# A nanobody against a Candidatus Accumulibacter regulatory protein

The starting design is a 125-residue nanobody that lays CDR2 and CDR3 across a mostly helical surface of a regulatory protein from Candidatus Accumulibacter.

Target sequence, possibly one domain of the protein: MTASERKRAQRTRDRRAAIEAIGDEQNAPLHALLALLRRAETSEPAKRSAERAWAEIGRRYGFVTITK

Starting binder: QVQLVESGGGSVQAGGSLRLSCAASGSGSPPKAFGWFRQAPGKEREGVAALIVATGKTYYANSVKGRFTVSLDNAKNTVYLQMNSLKPEDTALYYCAASSDPYALMDSPSDYSYWGQGTQVTVSA

Backbone model:
């Protein structure tokens, strides 16, 4: 595979991983959570998925969470 | 545009089962997500179940998990809601909804652009 083909394959895997993590962020691998974050500006539902992914990353790795 | 027509509602005793159907038709791009919502008298419309077309993954409100199952028949362009072990608390007008957004989960009705007319489900004690 060329470098271009490897990048396209990676983007495809990332998009699929993001879709599979929707509504199931607690069980998603880190790369899927990151893929959801990258899609936060796509739509309001996508933003909500990204917010859940962000919260899960913080919980999983012990980042400080500001509670409202 | 997408048209949704629900059917299969009715009256049943507690512990019984019903299957709702939602036939989708229309022109343009097919829906990317489907949802079932319900509204009881004097209450807000609430999400019951959702399905993401691309993955086939399904999502349920905690109050219906293990009792309700949503599915899609692509050949018939029809979404189903199988409701088992029905309780009086399940009494409501049930709506089918569709979205062009593959991220639409049932947590907000505003994420769905197309709605059916609703079908009544009544569960007697």
């Amino acid at each position: 595979m060329t470098a271009s083909e490897r990048k396209r394959a990676q983007r495809t895997r990332d998009r699929r991983a993001a879709i599979e993590a929707i509504g199931d962020e607690q069980n998603a691998p880190l790369h899927a959570l990151l893929a959801l974050l990258r899609r936060a500006e796509t739509s309001e539902p996508a933003k909500r998925s990204a917010e859940r992914a962000w919260a899960e990353i913080g919980r999983r790795y012990g980042f400080v969470t500001i509670t409202k | 545009q997408v048209q949704l027509v629900e059917s299969g509602g009715g009256s049943v005793q507690a512990g019984g089962s019903l299957r709702l159907s939602c036939a989708a038709s229309g022109s343009g791009s097919p829906p990317k997500a489907f949802g079932w919502f319900r509204q009881a008298p004097g209450k807000e419309r609430e999400g019951v179940a959702a399905l993401i077309v691309a993955t086939g993954k399904t999502y349920y409100a905690n109050s219906v998990k293990g009792r309700f199952t949503v599915s899609l028949d692509n050949a018939k362009n029809t979404v189903y809601l199988q409701m088992n072990s029905l309780k009086p608390e399940d009494t409501a007008l049930y709506y089918c909804a569709a979205s062009s957004d593959p991220y639409a989960l049932m947590d907000s009705p505003s994420d769905y652009s197309y709605w059916g007319q609703g079908t009544q489900v009544t569960v007697s004690a």

Numbering is sequential along each chain and follows no antibody scheme. In CDR2, T55 rests on target I19 and E20, K57 engages target E20 and D24, and Y59 covers target I22 and G23. In CDR3, Y103 and L105 also meet target I22, while D101, D107 and D111 face the target's stretch from S43 to R52.

All structures and binding changes here are computed predictions, not measurements. Each variant is built on the baseline, the best design so far, and compared with it.

## CDR3 along the target's basic helix

We begin with D101H, which replaces an aspartate that hydrogen-bonds to target S43 and leans on P45. According to the prediction, this variant binds worse than the baseline. The histidine cannot be placed reliably, but its ring may fail to reproduce the bond to the serine.

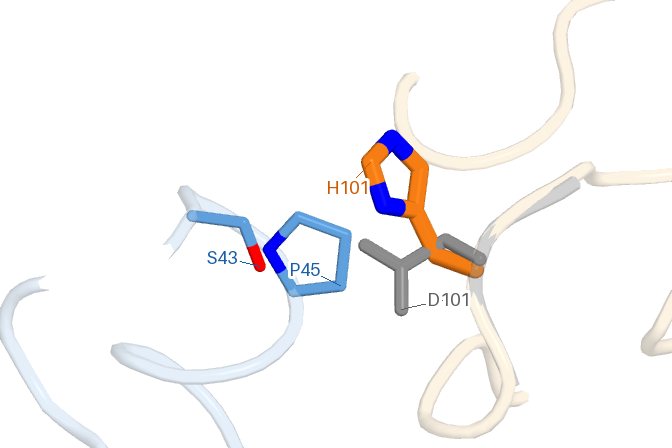
D101H is shown near target S43 and P45, with the old side chain gray, the new one orange and target residues blue. The close-ups each come from a single predicted structure, whose polar contacts are dashed; the discussion ignores those that don't recur across predictions.

L105Q, D107T and D111Q alter the leucine on target I22, the aspartate paired with target R48 and R52, and the aspartate on target P45 and R48. With these changes, the binder is expected to bind less strongly. No dependable pose emerges, though removing two negative charges opposite arginines is a plausible cost.

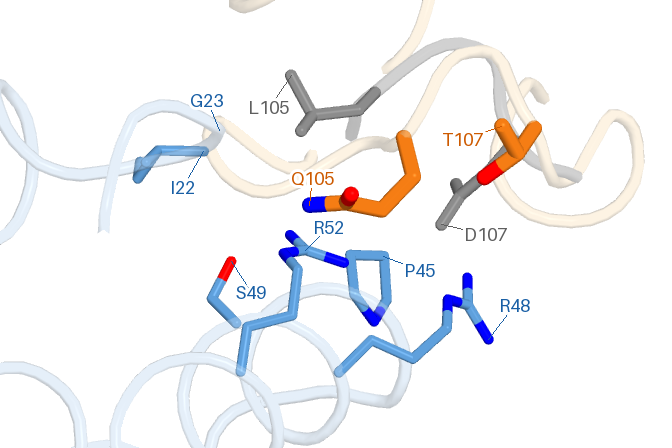
L105Q and D107T are laid onto the earlier design's pose, near target I22, R48 and R52.

L105V and D111L shorten the side chain on target I22 and put a hydrocarbon in place of the acid paired with target R48. Together they likely disfavor complex formation. The geometry is uncertain, so either reduced packing or the missing charge could be responsible.

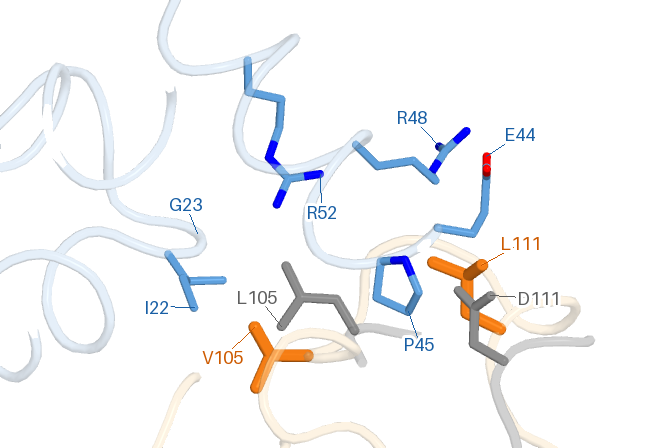
D111L and L105V appear with target I22, P45, R48 and R52.

D101R reverses the charge of the residue touching target S43 and P45. In the model, it makes the binder less sticky toward the target. There is no trustworthy pose, but the histidine and arginine results both suggest a preference for a short, acidic side chain.

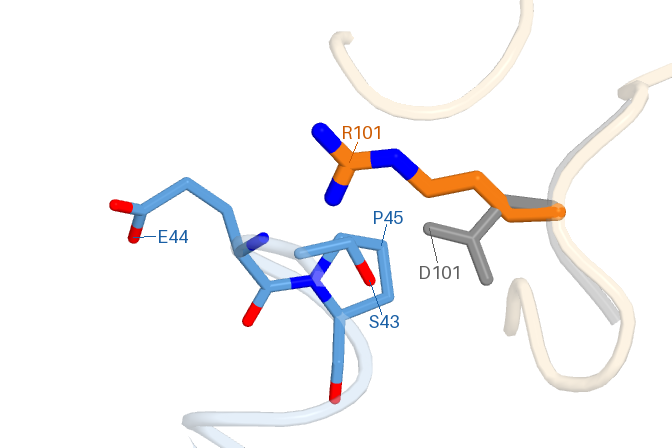
D101R is laid onto the earlier design's pose beside target S43, E44 and P45.

Next come Y103L and A104G. The tyrosine lies against target I22, R39, P45 and A46, while the alanine only grazes P45. Predicted binding is diminished, and the new contacts are unresolved. Leucine may cover less surface than the ring, or glycine may loosen the loop.

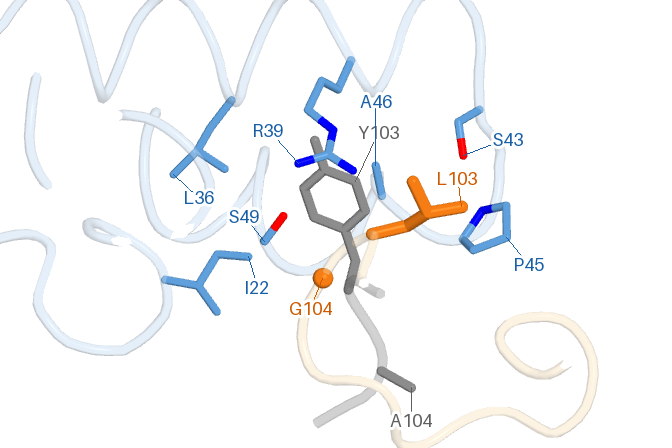
Y103L and A104G are shown among target I22, R39, P45 and A46.

Y103F, D107V and D111E remove that same tyrosine's hydroxyl, take away an acid facing target R48 and R52, and lengthen the other partner of R48. The prediction has this variant binding worse than the baseline. With no reliable structure, the three effects cannot be separated.

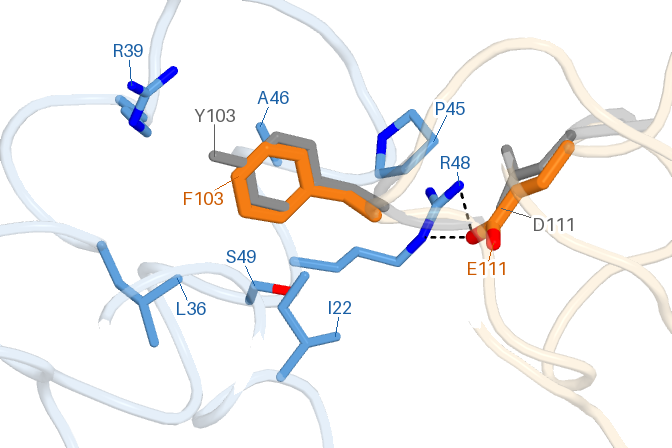
Y103F and D111E appear near target I22, R39, P45 and R48.

## Both loops around target I19 and I22

A54W, Y59M and L105N span both loops. The alanine just brushes target I19, the tyrosine covers target I22 and G23 and bonds to the I22 backbone, and the leucine also touches I22. Changed this way, the binder is predicted to bind far more strongly, and all three changes enter the baseline.

W54 spreads over target T12, R15, R16 and I19, M59 stays on I22, and N105 touches I22 and R52. The binder's I52 and Y103 gain contact with target I19, and T55 with target R16, while D107 loses its salt bridges. Broader coverage of this helix is a plausible explanation, but no single change can take the credit.

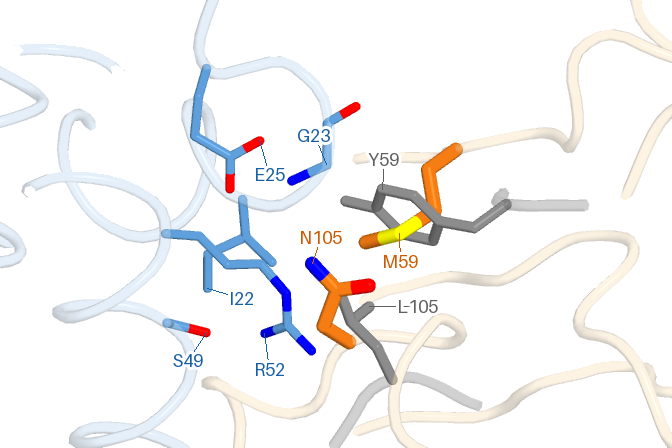
L105N and Y59M are shown with target I22, G23 and R52.

W54E and M59Y replace the indole lying along that helix and restore tyrosine where methionine touches target I22. The pair likely disfavors complex formation, and strongly. E54 does form salt bridges with target R15 and R16, and Y59 bonds to the target's I19 backbone. However, N105 loses its packing and the Y103 backbone loses a hydrogen bond to target S49, so the new pairings may come at the expense of seating CDR3.

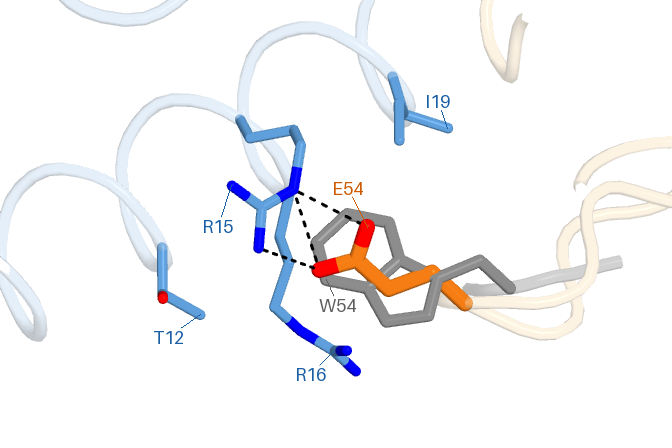
W54E appears against target T12, R15, R16 and I19.

W54D, S108Q and D111Q replace the same indole, a serine hydrogen-bonded to target R52, and the aspartate paired with target R48. The modelled binder becomes far less sticky. It has no convincing pose, perhaps because both loops are disturbed at once.

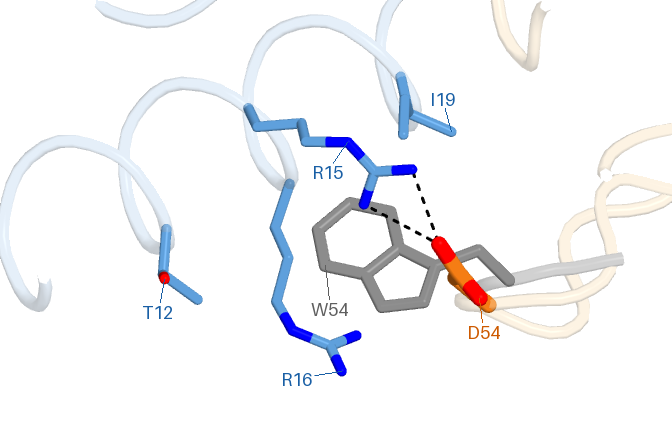
W54D is shown beside target T12, R15, R16 and I19.

## CDR3 beside target R48 and R52

Consider N105W, which enlarges the asparagine lying on target I22 and R52. It diminishes predicted binding. The tryptophan keeps both contacts and adds target G23, and K57 gains contacts with target I19 and I22. Yet M59 leaves target I22, and the bonds from Y103 to target S49 and from S108 to target R52 disappear. The large ring probably displaces its neighbors.

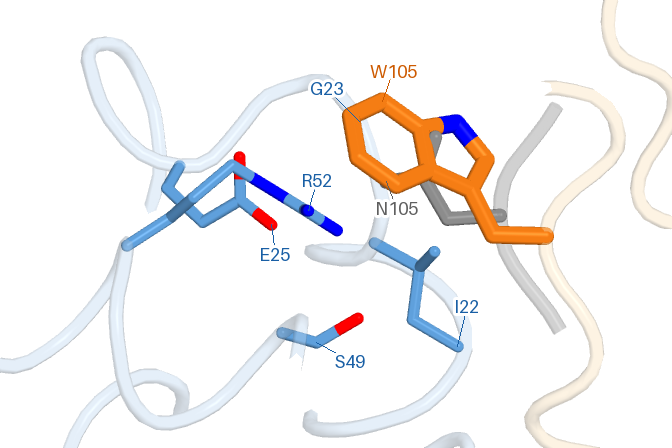
N105W appears with target I22, G23, S49 and R52.

D111M alone replaces the aspartate that rests on target P45 and pairs with R48. According to the prediction, this variant binds far worse than the baseline. Methionine touches both residues but cannot make the salt bridge. N105 and S108 also let go of target R52, which pairs with D107 instead. The charge at 111 therefore seems to help position the loop.

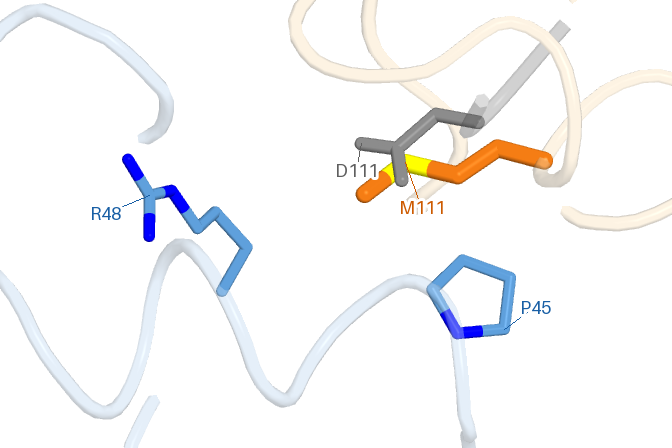
D111M is shown next to target P45 and R48.

## CDR2 along target R15 to G23

W54Q and Y103F change an aromatic in each loop. W54 covers the helix around target R15, while Y103 now contacts target I19, I22, L36, R39, P45 and A46, with hydrogen bonds to R39 and S49. With both changes, the binder is expected to bind far less strongly. Q54 makes only a hydrogen bond to target R15. F103 keeps most of the packing but neither bond, and N105 and S108 lose their contacts. Either change could underlie the loss.

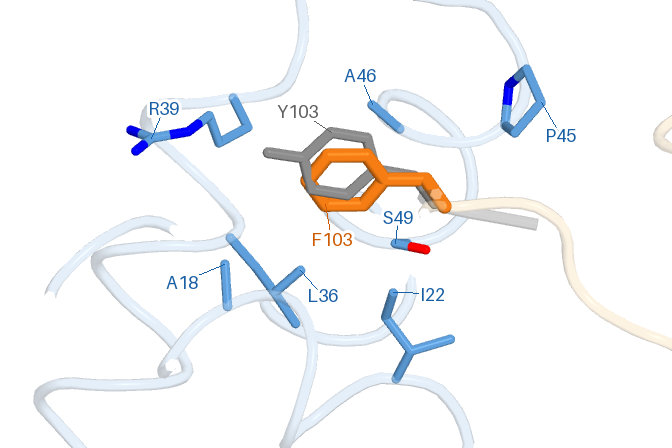
Y103F appears among target A18, I22, L36, R39, P45 and A46.

W54L puts a smaller hydrophobic residue in place of the indole on target T12, R15, R16 and I19. It likely disfavors complex formation. Leucine only skims the last three, suggesting that this baseline relies on the indole's reach to cover the helix.

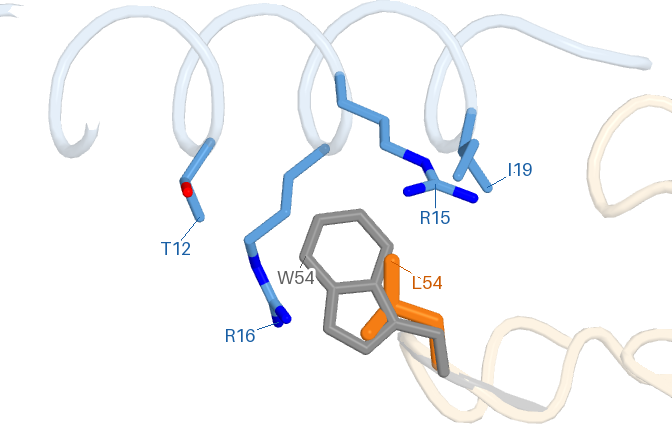
W54L is shown against target T12, R15, R16 and I19.

T55Y enlarges the neighboring threonine, which sits on target R16 and I19. In the model, it renders the binder stickier, and it joins the baseline. Y55 keeps both contacts and adds a hydrogen bond to target R15. The binder's I52 reaches target I22 and K57 reaches target I19, although W54 leaves target R16. Tyrosine probably suits this spot by offering both a flat surface and a polar tip.

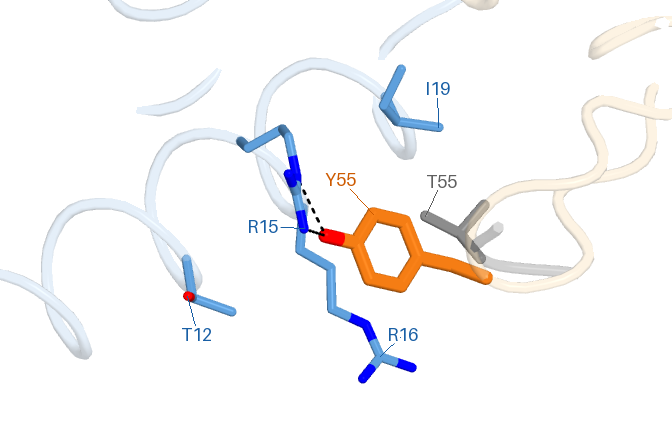
T55Y appears beside target T12, R15, R16 and I19.

Now take W54L with M59Y. In this baseline the tryptophan touches target R15 and I19, and the methionine touches target I22 and G23. Predicted binding is enhanced, and both changes are carried forward. L54 rests on target R15, and Y59 covers the same residues as the methionine, so the contacts do not explain the gain. Y55 may have made the indole dispensable, or Y59 may outweigh a remaining cost of the leucine.

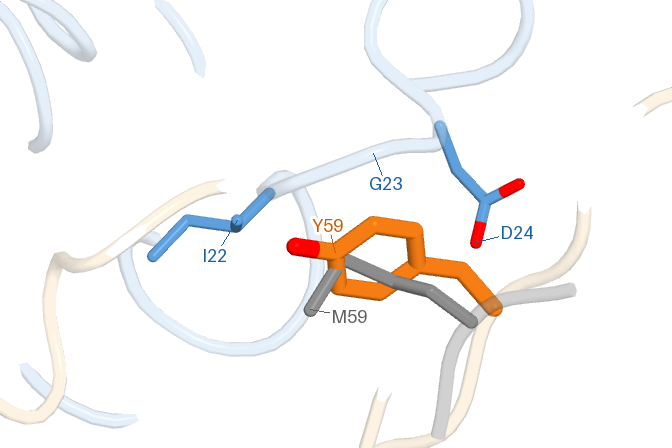
M59Y is shown with target I22, G23 and D24.

## The surface between target I22, R39 and P45

D101I and Y103Q replace the aspartate bonded to target S43 and the tyrosine nestled among target I19, I22, L36, R39, P45 and A46. The prediction puts binding far below that of the baseline. I101 keeps only target P45, and Q103 touches just P45, A46 and S49. Despite new contacts from Y59 and P102, Y55 loses its bond to target R15 and N105 loses its packing. Glutamine probably cannot span the helices as the ring does, though the lost serine bond may matter too.

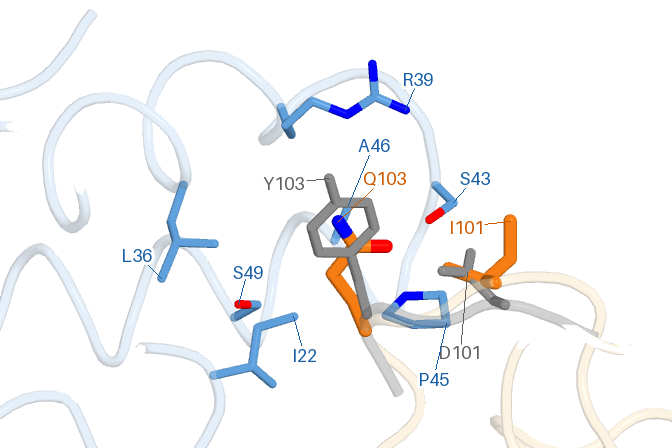
Y103Q and D101I appear with target I22, R39, S43, P45 and S49.

Y55S and Y103F remove the ring that engages target R15, R16 and I19, and the hydroxyl of the tyrosine bonded to target R39. If both are made, the binder is predicted to bind far less strongly. The pose is too uncertain to show which loss matters more.

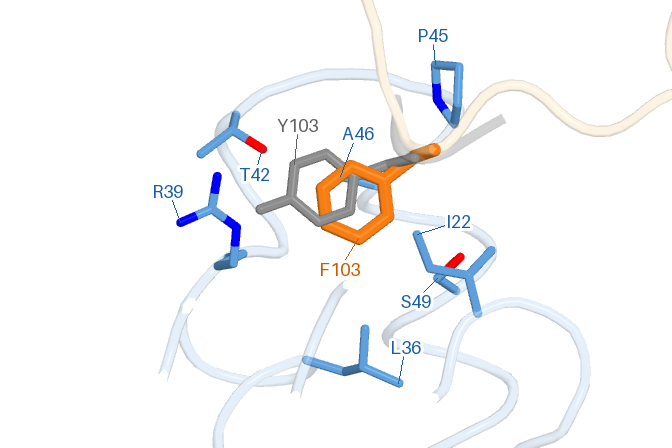
Y103F is shown near target I22, L36, R39, P45 and A46.

Y55E and Y103R put charges in place of those same tyrosines, the first beside target R15 and the second between target I22 and R39. The pair likely disfavors complex formation by a wide margin. No reliable structure results, but lost aromatic packing and repulsion between R103 and target R39 are both plausible.

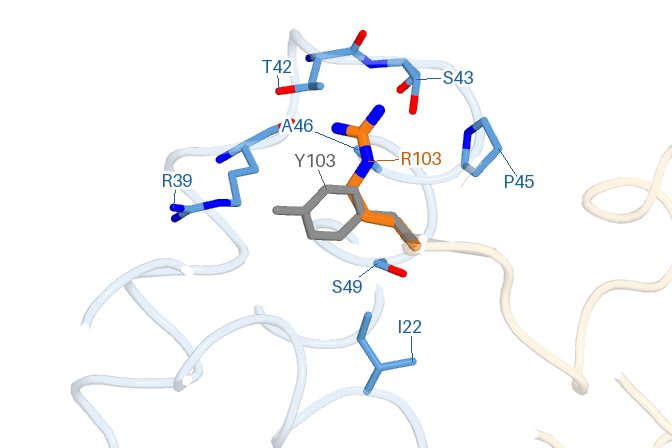
Y103R is laid onto the earlier design's pose near target I22, R39, P45 and A46.

## The whole interface

The best design carries A54L, T55Y and L105N, with position 59 back at its original tyrosine. It is predicted to bind far better than the start, and its interface is modelled with confidence.

Final binder: QVQLVESGGGSVQAGGSLRLSCAASGSGSPPKAFGWFRQAPGKEREGVAALIVLYGKTYYANSVKGRFTVSLDNAKNTVYLQMNSLKPEDTALYYCAASSDPYANMDSPSDYSYWGQGTQVTVSA

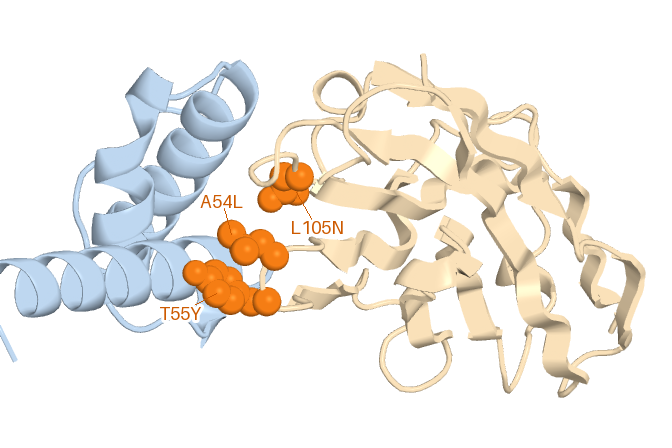
The final complex shows the target in pale blue and the binder in pale orange, with side chains that differ from the start as orange spheres.

In CDR2, the predictions favor covering the target's helix from R15 to I19 with an aromatic residue, best supported by tyrosine at 55. Leucine at 54 is favored only in the company of Y55 and Y59. The binder's I52 and Y59 sit around target I22, while K57 pairs with target D24.

In CDR3, they favor aspartate at 101 for target S43, aspartate at 111 for target R48, and the compact, polar N105 and S108 beside target R52. Tyrosine at 103 supplies both broad packing and hydrogen bonds. It is never changed alone, but every variant lacking it fares worse.

The predictions argue against tryptophan at 105, histidine or arginine at 101, and removing the charge at 111. Variants with an acid at 54 also fare poorly despite the nearby target arginines. New contacts seem to help only when CDR3 stays seated.